The target is a helix-turn-helix protein from Eubacteriales.

Target sequence: MTFPDRLHHLRTAQKITIPQLSIKVGIHENTLRLYERGKADPRSFILCCLADYFHVTTDYLLGRSDKKC

Starting nanobody (VHH), numbered sequentially like the target: QVQLQESGGGLVQAGGSLRLSCAASGRTIENYAMGWFRQAPGKEREFVAAIFGINGYTYDADSVKGRFAISRDNAKNTVYLQMNSLKPEDTAVYYCAASEGVSEPDTPESYSYWGQGTQVTVSS

Here is the predicted structure of the unmutated complex.
Amino acid sequence: MTFPDRLHHLRTAQKITIPQLSIKVGIHENTLRLYERGKADPRSFILCCLADYFHVTTDYLLGRSDKKC
Amino acid sequence: QVQLQESGGGLVQAGGSLRLSCAASGRTIENYAMGWFRQAPGKEREFVAAIFGINGYTYDADSVKGRFAISRDNAKNTVYLQMNSLKPEDTAVYYCAASEGVSEPDTPESYSYWGQGTQVTVSS
């Protein structure tokens, strides 16, 4: 599972929309849509921000590990 | 519809500390990305630090990492910049900025609202 799919799954597991995630993480909703579509790659600090919000590792979020923590 | 007012600037000797405040009005800043930028005479506006998201994730410019810390007090609707170990090269007008969300938090164009600025002067 790659970063776009993991981001989508983490968001939908919380049952929140892209606009709702945007408010929670402070990242523009159009940018989040591009991430979930695989149309843009996050810079490293954005990846850390998302990992912190979802309480997962960056390795999990990138699909390098199946261990969330 | 957000107004920003910086305060806390002044003259300080090298090695000293200052704490800048950015009071926001019009809307609560909890849902905003907030940033500090600075501009020295004859130079471009430079990113200093940003705080964004409900958990207050912070991102600092390399030039100030370990010396400056951005923080937020949602109850006071205020963002702070704690500046330690100040150097003469930190001399600039410091601006507070806000946006409802960022694509690039270190880019001035990502921010929709700006304060008037507060002067920080660091003497050797």

Every structure and outcome here reflects a computed view of the interface, not a laboratory measurement.

The first variant mutates the binder's CDR2, isoleucine 54 to lysine and tyrosine 59 to aspartate. Ile54 lies against target Lys24 and shares a backbone hydrogen bond with it, while Tyr59 rests on target Phe45. Predicted binding is far weaker than for the starting design, which remains the incumbent. No reliable pose emerges. Placing like charges together and putting a carboxylate against an aromatic ring could each be costly.

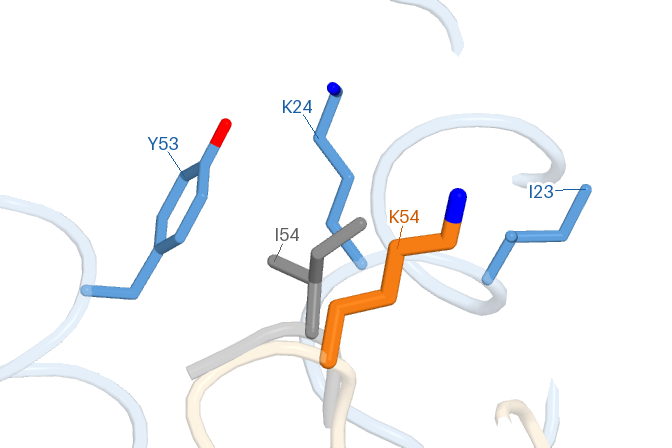
Isoleucine 54 to lysine near target Ile23, Lys24 and Tyr53, with the old side chain gray, the new one orange and target residues blue. Only one of the repeated predictions is pictured each time, with dashes for its possible hydrogen bonds; a bond that most other predictions lack is treated as absent in the text.

In CDR3, aspartate 106 to serine replaces a residue that forms a salt bridge with target Arg43. The variant is inferior by the score. Serine hardly reaches the arginine, and new contacts from binder Gly101 to target His28 and binder Glu104 to target Arg43 apparently cannot make up for the charge pair.

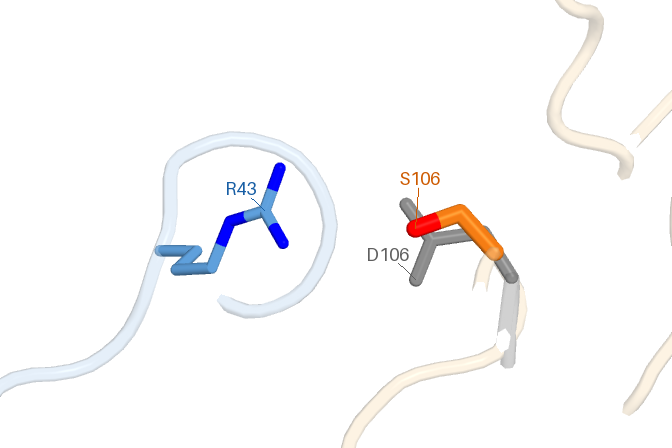
Aspartate 106 to serine beside target Arg43.

Tyrosine 57 to isoleucine in CDR2 comes with glycine 101 to isoleucine in CDR3. The tyrosine covers target Cys48 and Cys49, and the glycine grazes the target loop of Gly26, Ile27 and His28. This is a much poorer predicted binder. It has no dependable pose, so crowding at the loop is only a guess.

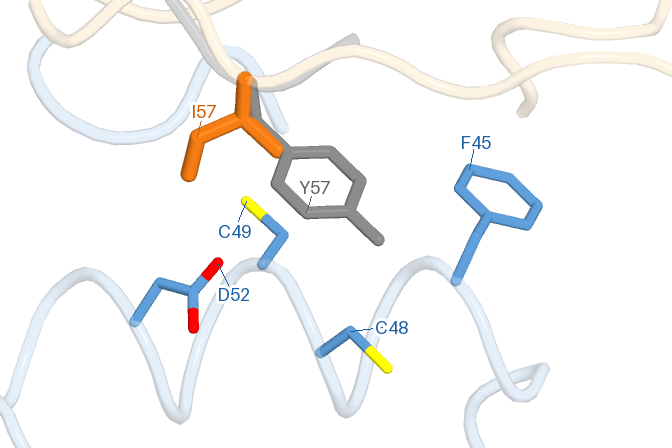
Tyrosine 57 to isoleucine near target Phe45, Cys48, Cys49 and Asp52.

Tyrosine 57 to asparagine and tyrosine 59 to leucine replace the binder rings lying on the target's Cys48 and Cys49 and on its Phe45, respectively. Predicted binding is stronger, and the variant becomes the incumbent. Asn57 hydrogen-bonds to the backbone of target Val25 and still meets Cys49, while Leu59 stays on target Phe45. Smaller side chains may fit this helical surface better, though neither mutation can be credited alone.

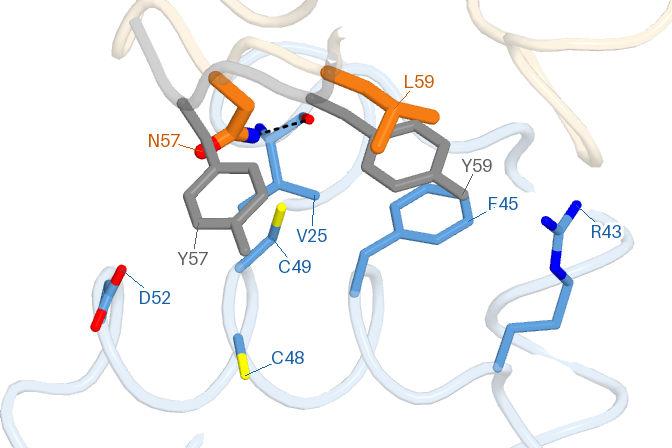
Tyrosine 57 to asparagine and tyrosine 59 to leucine near target Val25, Phe45, Cys48 and Cys49.

Leucine 59 to phenylalanine and, in CDR3, proline 105 to valine alter binder residues that both lean on target Phe45. The result is a poorer predicted binder. Both replacements still touch that ring, so the contacts do not explain the decline.

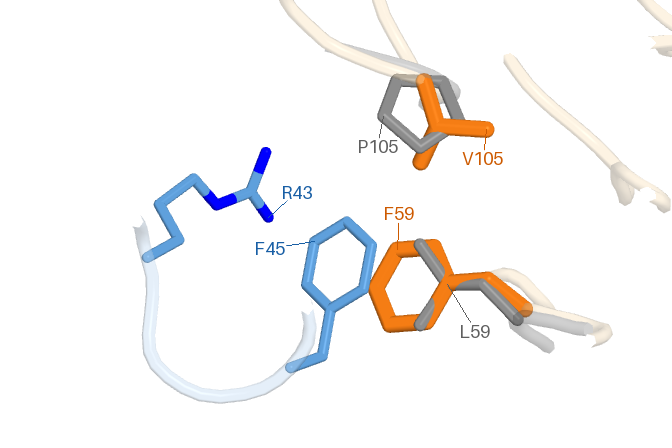
Leucine 59 to phenylalanine and proline 105 to valine beside target Arg43 and Phe45.

Glycine 53 to leucine adds a side chain where CDR2 skims the target from Ile23 to Gly26. By the score, it is greatly inferior. The binder cannot be placed with confidence, which suggests there is no room for leucine against the end of this target helix.

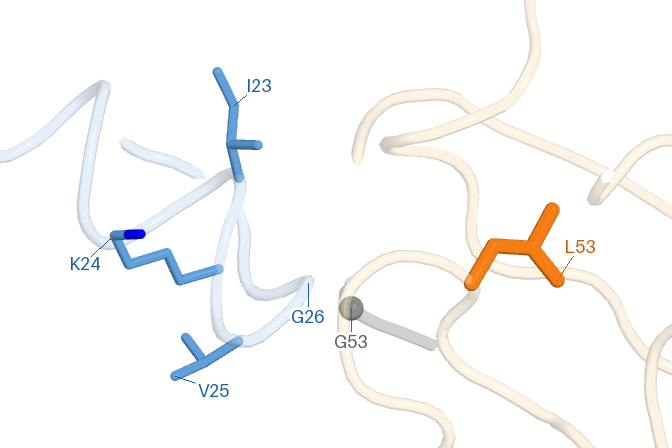
Glycine 53 to leucine, laid onto the earlier design's pose, with target Ile23, Lys24, Val25 and Gly26.

The next variant combines phenylalanine 52 to tyrosine in CDR2 with proline 105 to phenylalanine. Binder Phe52 sits against target Gly26, Phe45 and Cys49, and the proline also meets Phe45. Predicted binding weakens. Tyr52 keeps only target Cys49, and Phe105 lies on target Gly26 and Ile46. Binder Asn57 leaves Cys49, and binder Ser103 loses its hydrogen bond to target Thr31. The added bulk probably disturbs the fit around Phe45.

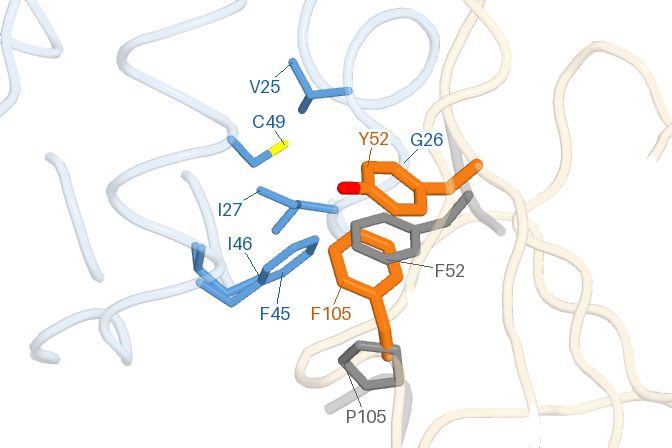
Phenylalanine 52 to tyrosine and proline 105 to phenylalanine near target Gly26, Phe45, Ile46 and Cys49.

Leucine 59 to tyrosine is paired with serine 103 to glycine in CDR3. The leucine contacts target Phe45, and the serine hydrogen-bonds to target Thr31. The pair is inferior to the incumbent by the score. Tyr59 keeps target Phe45 and bonds to Arg43, and binder Phe52 reaches target Ile46, but Gly103 only brushes target His28 and Thr31. A lost hydroxyl or a looser CDR3 may outweigh the gains.

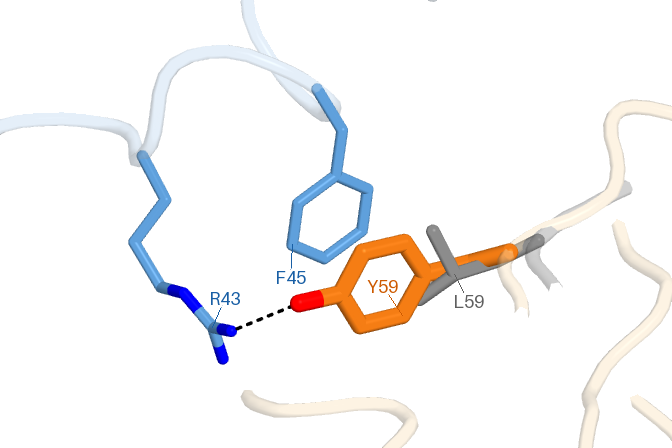
Leucine 59 to tyrosine beside target Arg43 and Phe45.

Asparagine 31 to phenylalanine in CDR1 accompanies valine 102 to isoleucine in CDR3. Binder Asn31 lightly touches target Ile23, while binder Val102 pairs its backbone with those of target Gly26 and His28. Binding is predicted to be weaker. Phe31 settles on target Ile23 and the backbone pairing survives, but the bond from binder Ser103 to target Thr31 disappears, perhaps because the larger residues shift CDR3.

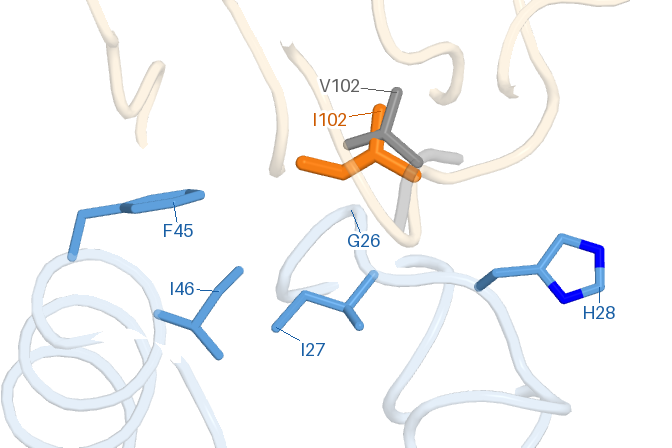
Valine 102 to isoleucine near target Gly26, Ile27, His28, Phe45 and Ile46.

Glutamate 100 to arginine and serine 112 to asparagine both fall in CDR3. The glutamate just grazes target His28, and the serine has no lasting contact with the target. This variant is superior by the score, and both mutations are carried forward. Neither new residue engages the target steadily, and binder Ser103 loses its bond to target Thr31, so the contacts leave the gain unexplained.

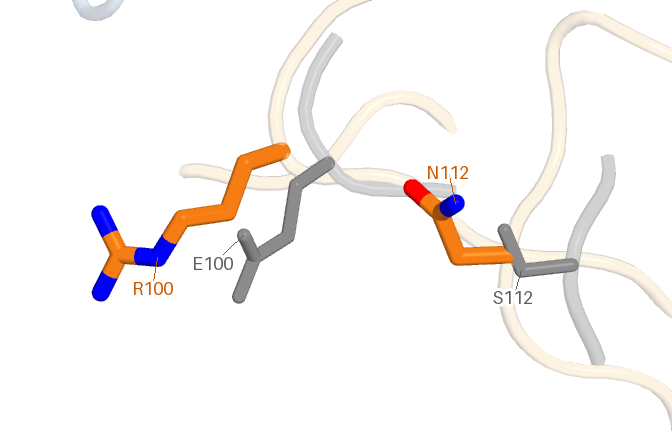
Glutamate 100 to arginine and serine 112 to asparagine, with no target residue close enough to draw.

Phenylalanine 52 to isoleucine changes a binder residue that now rests on target Ile27, Phe45, Ile46 and Cys49. Predicted binding is far stronger, making this the incumbent. Ile52 retains target Phe45 and Cys49. Binder Ile54 gains target Tyr53, and binder Asn57 adds packing against target Phe45 and a hydrogen bond to target Asp52. The bond from binder Ser103 to target Thr31 is also present again. A compact hydrophobic side chain seems to let the rest of CDR2 sit closer.

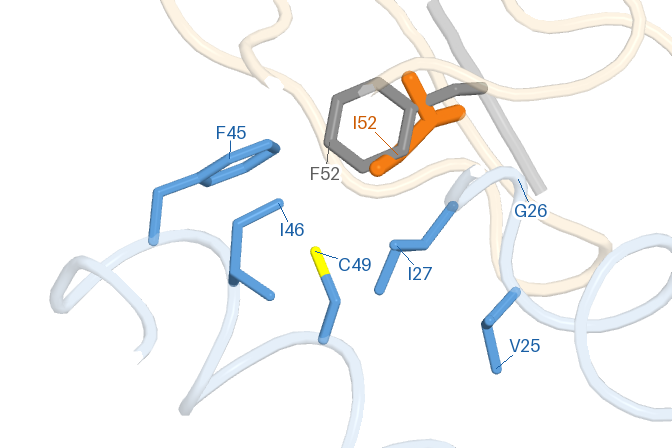
Phenylalanine 52 to isoleucine among target Val25, Gly26, Ile27, Phe45, Ile46 and Cys49.

Glycine 53 to histidine is combined with aspartate 106 to serine. The glycine passes close to target Lys24, Val25 and Gly26, and the aspartate pairs with target Arg43. A much poorer predicted binder results. His53 presses on target Val25 and binder Pro105 gains target Ile46, but the aspartate's salt bridge is gone. Binder Ile54 loses its backbone bond to target Lys24 and its contact with target Tyr53, and binder Ser103 releases target Thr31. Histidine plausibly wedges CDR2 away, compounding a mutation already unfavorable alone.

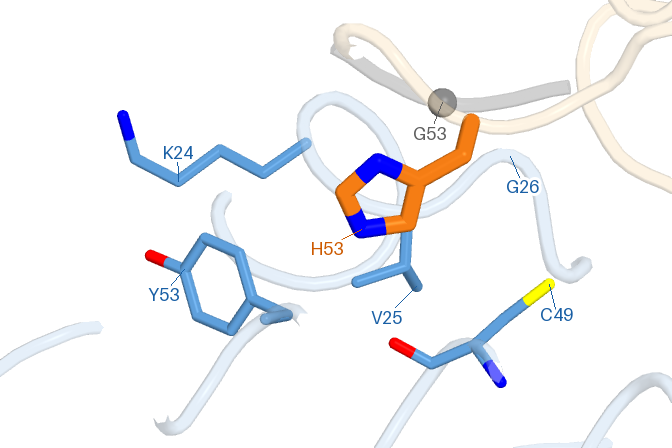
Glycine 53 to histidine near target Lys24, Val25, Gly26, Cys49 and Tyr53.

Glycine 101 to arginine puts a long side chain where CDR3 skirts target Gly26, Ile27 and His28. The variant is far inferior by the score. Arg101 spreads over that loop and target Ser22 and Ile23, hydrogen-bonding to the side chain and backbone of Ser22, while binder Asn31 loses target Ile23. The new contacts may come at the price of a strained fit.

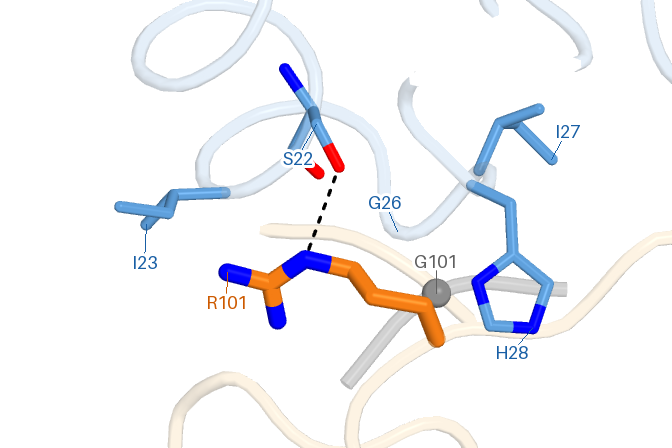
Glycine 101 to arginine with target Ser22, Ile23, Gly26, Ile27 and His28.

Serine 103 to threonine adds a methyl group to the binder residue that hydrogen-bonds to target Thr31. Predicted binding is essentially unchanged, and the incumbent stays. Threonine keeps the bond, and binder Glu104 gains packing against target Arg43. Either hydroxyl appears to serve.

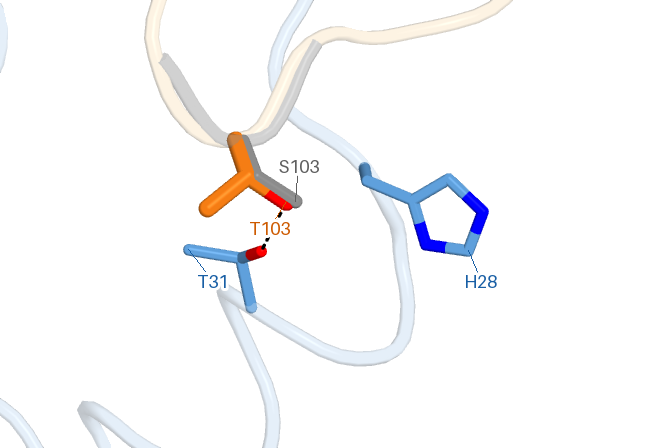
Serine 103 to threonine beside target His28 and Thr31.

Threonine 58 to phenylalanine in CDR2 comes with valine 102 to threonine. Binder Thr58 scarcely meets target Phe45, and the valine makes backbone bonds to target Gly26 and His28. Predicted binding is much weaker. Phe58 remains peripheral and Thr102 keeps the backbone bonds, but binder Ser103 loses target Thr31. That hardly explains so large a drop, though a polar group at position 102 may be poorly accommodated.

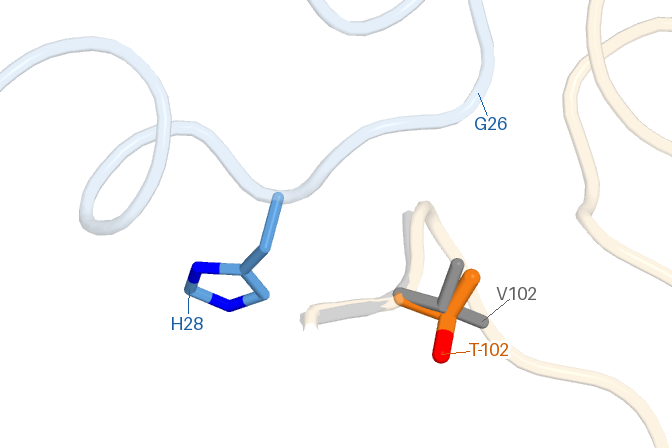
Valine 102 to threonine beside target Gly26 and His28.

Glycine 53 to phenylalanine and isoleucine 54 to proline change neighbors in CDR2. The glycine skims target Lys24 through Gly26, while the isoleucine lies on target Lys24 and Tyr53 and bonds to the lysine's backbone. By the score, the variant is markedly inferior. No trustworthy pose is found. The ring probably lacks space, and proline has no backbone NH to donate.

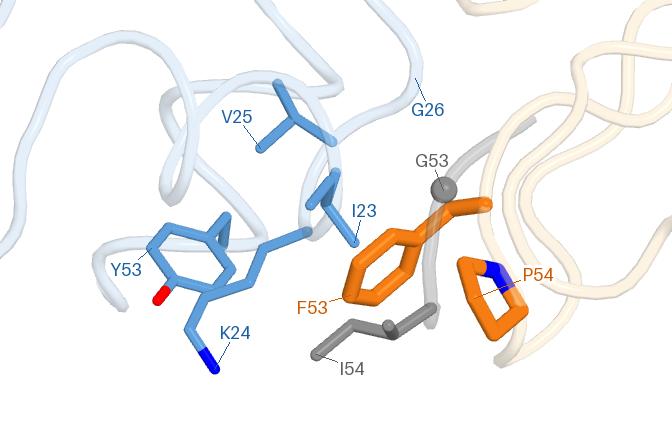
Glycine 53 to phenylalanine and isoleucine 54 to proline near target Ile23, Lys24, Val25, Gly26 and Tyr53.

Isoleucine 52 to valine trims the binder side chain on target Phe45 and Cys49, and glycine 101 to alanine enlarges the residue grazing target Gly26 through His28. This is a poorer predicted binder. Val52 trades target Cys49 for Gly26, and Ala101 lies against the target loop, with a backbone hydrogen bond to His28. Binder Asn31 and Asn55 gain bonds to the backbones of target Ile23 and Asp52, respectively. Valine may be too short, or even alanine may crowd the loop.

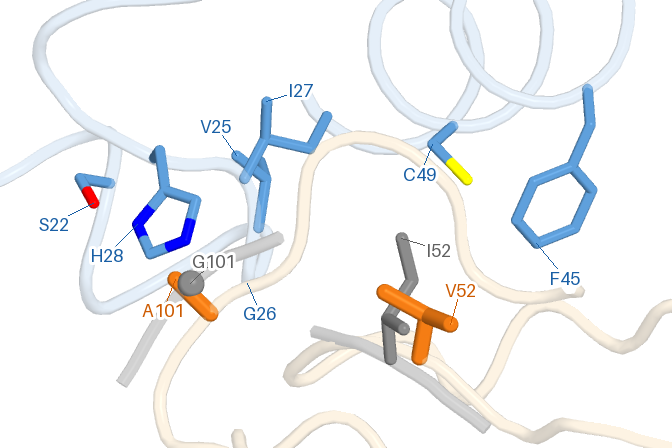
Isoleucine 52 to valine and glycine 101 to alanine near target Gly26, Ile27, His28, Phe45 and Cys49.

Isoleucine 52 to methionine and asparagine 57 to tyrosine replace binder residues that both contact target Phe45 and Cys49, with the asparagine also bonding to target Asp52. Predicted binding is weaker. Met52 rests only on target Gly26, and Tyr57 covers target Cys48, Cys49 and Asp52 without the hydrogen bond. Binder Ile54 shifts its packing from target Lys24 and Tyr53 to Ile23, and new backbone bonds join binder Ile54 and Asn55 to target Ile23 and Lys24. CDR2 appears to slide along the target.

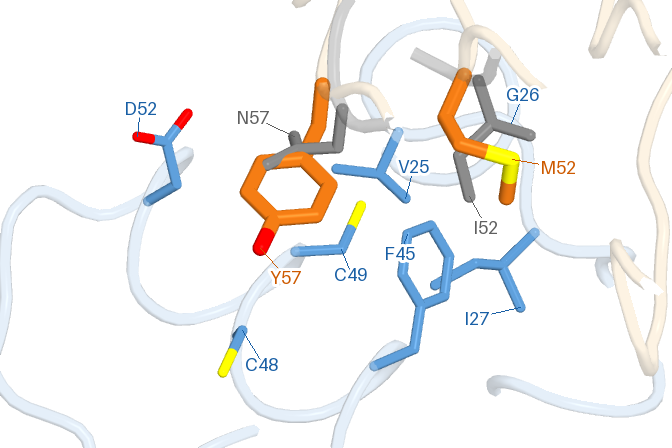
Isoleucine 52 to methionine and asparagine 57 to tyrosine near target Gly26, Phe45, Cys48, Cys49 and Asp52.

The best design overall carries phenylalanine 52 to isoleucine, tyrosine 57 to asparagine, tyrosine 59 to leucine, glutamate 100 to arginine and serine 112 to asparagine. It is a far better predicted binder than the start, with a confidently modelled interface.

Final sequence: QVQLQESGGGLVQAGGSLRLSCAASGRTIENYAMGWFRQAPGKEREFVAAIIGINGNTLDADSVKGRFAISRDNAKNTVYLQMNSLKPEDTAVYYCAASRGVSEPDTPESYNYWGQGTQVTVSS

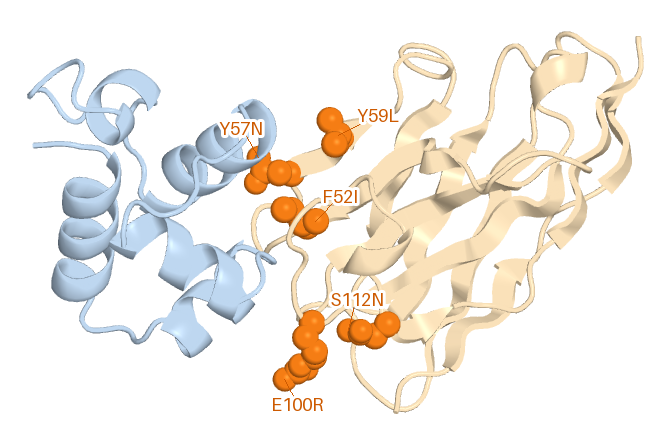
The whole final complex, with the target pale blue, the binder pale orange and side chains that differ from the start as orange spheres.

The predictions favor compact hydrophobic side chains around target Phe45, supplied by binder Ile52, Leu59 and Pro105. The evidence is clearest for Ile52, which also reaches target Cys49. Beside them, the predictions favor a small polar residue, binder Asn57, bonding to target Asp52, and a hydrophobic one, binder Ile54, against target Lys24 and Tyr53. Backbone bonds from binder Ile54 to target Lys24 and from binder Val102 to target Gly26 and His28 anchor the modelled loops. Target Arg43 is best met with acidic side chains: binder Asp106, joined in the final model by Glu104. Serine or threonine at binder position 103 suits target Thr31, although a design can improve without that bond. Binder Arg100 and Asn112 help as a pair, for no evident structural reason.

The predictions disfavor replacing binder Gly53 or Gly101, especially with anything bulky, and removing the charge of Asp106. Charges at binder positions 54 and 59, proline at 54, and substitutes for Val102 or Pro105 also warrant caution, though each appears only alongside another mutation. Throughout, a close fit of the binder's loops seems to matter more than added contacts.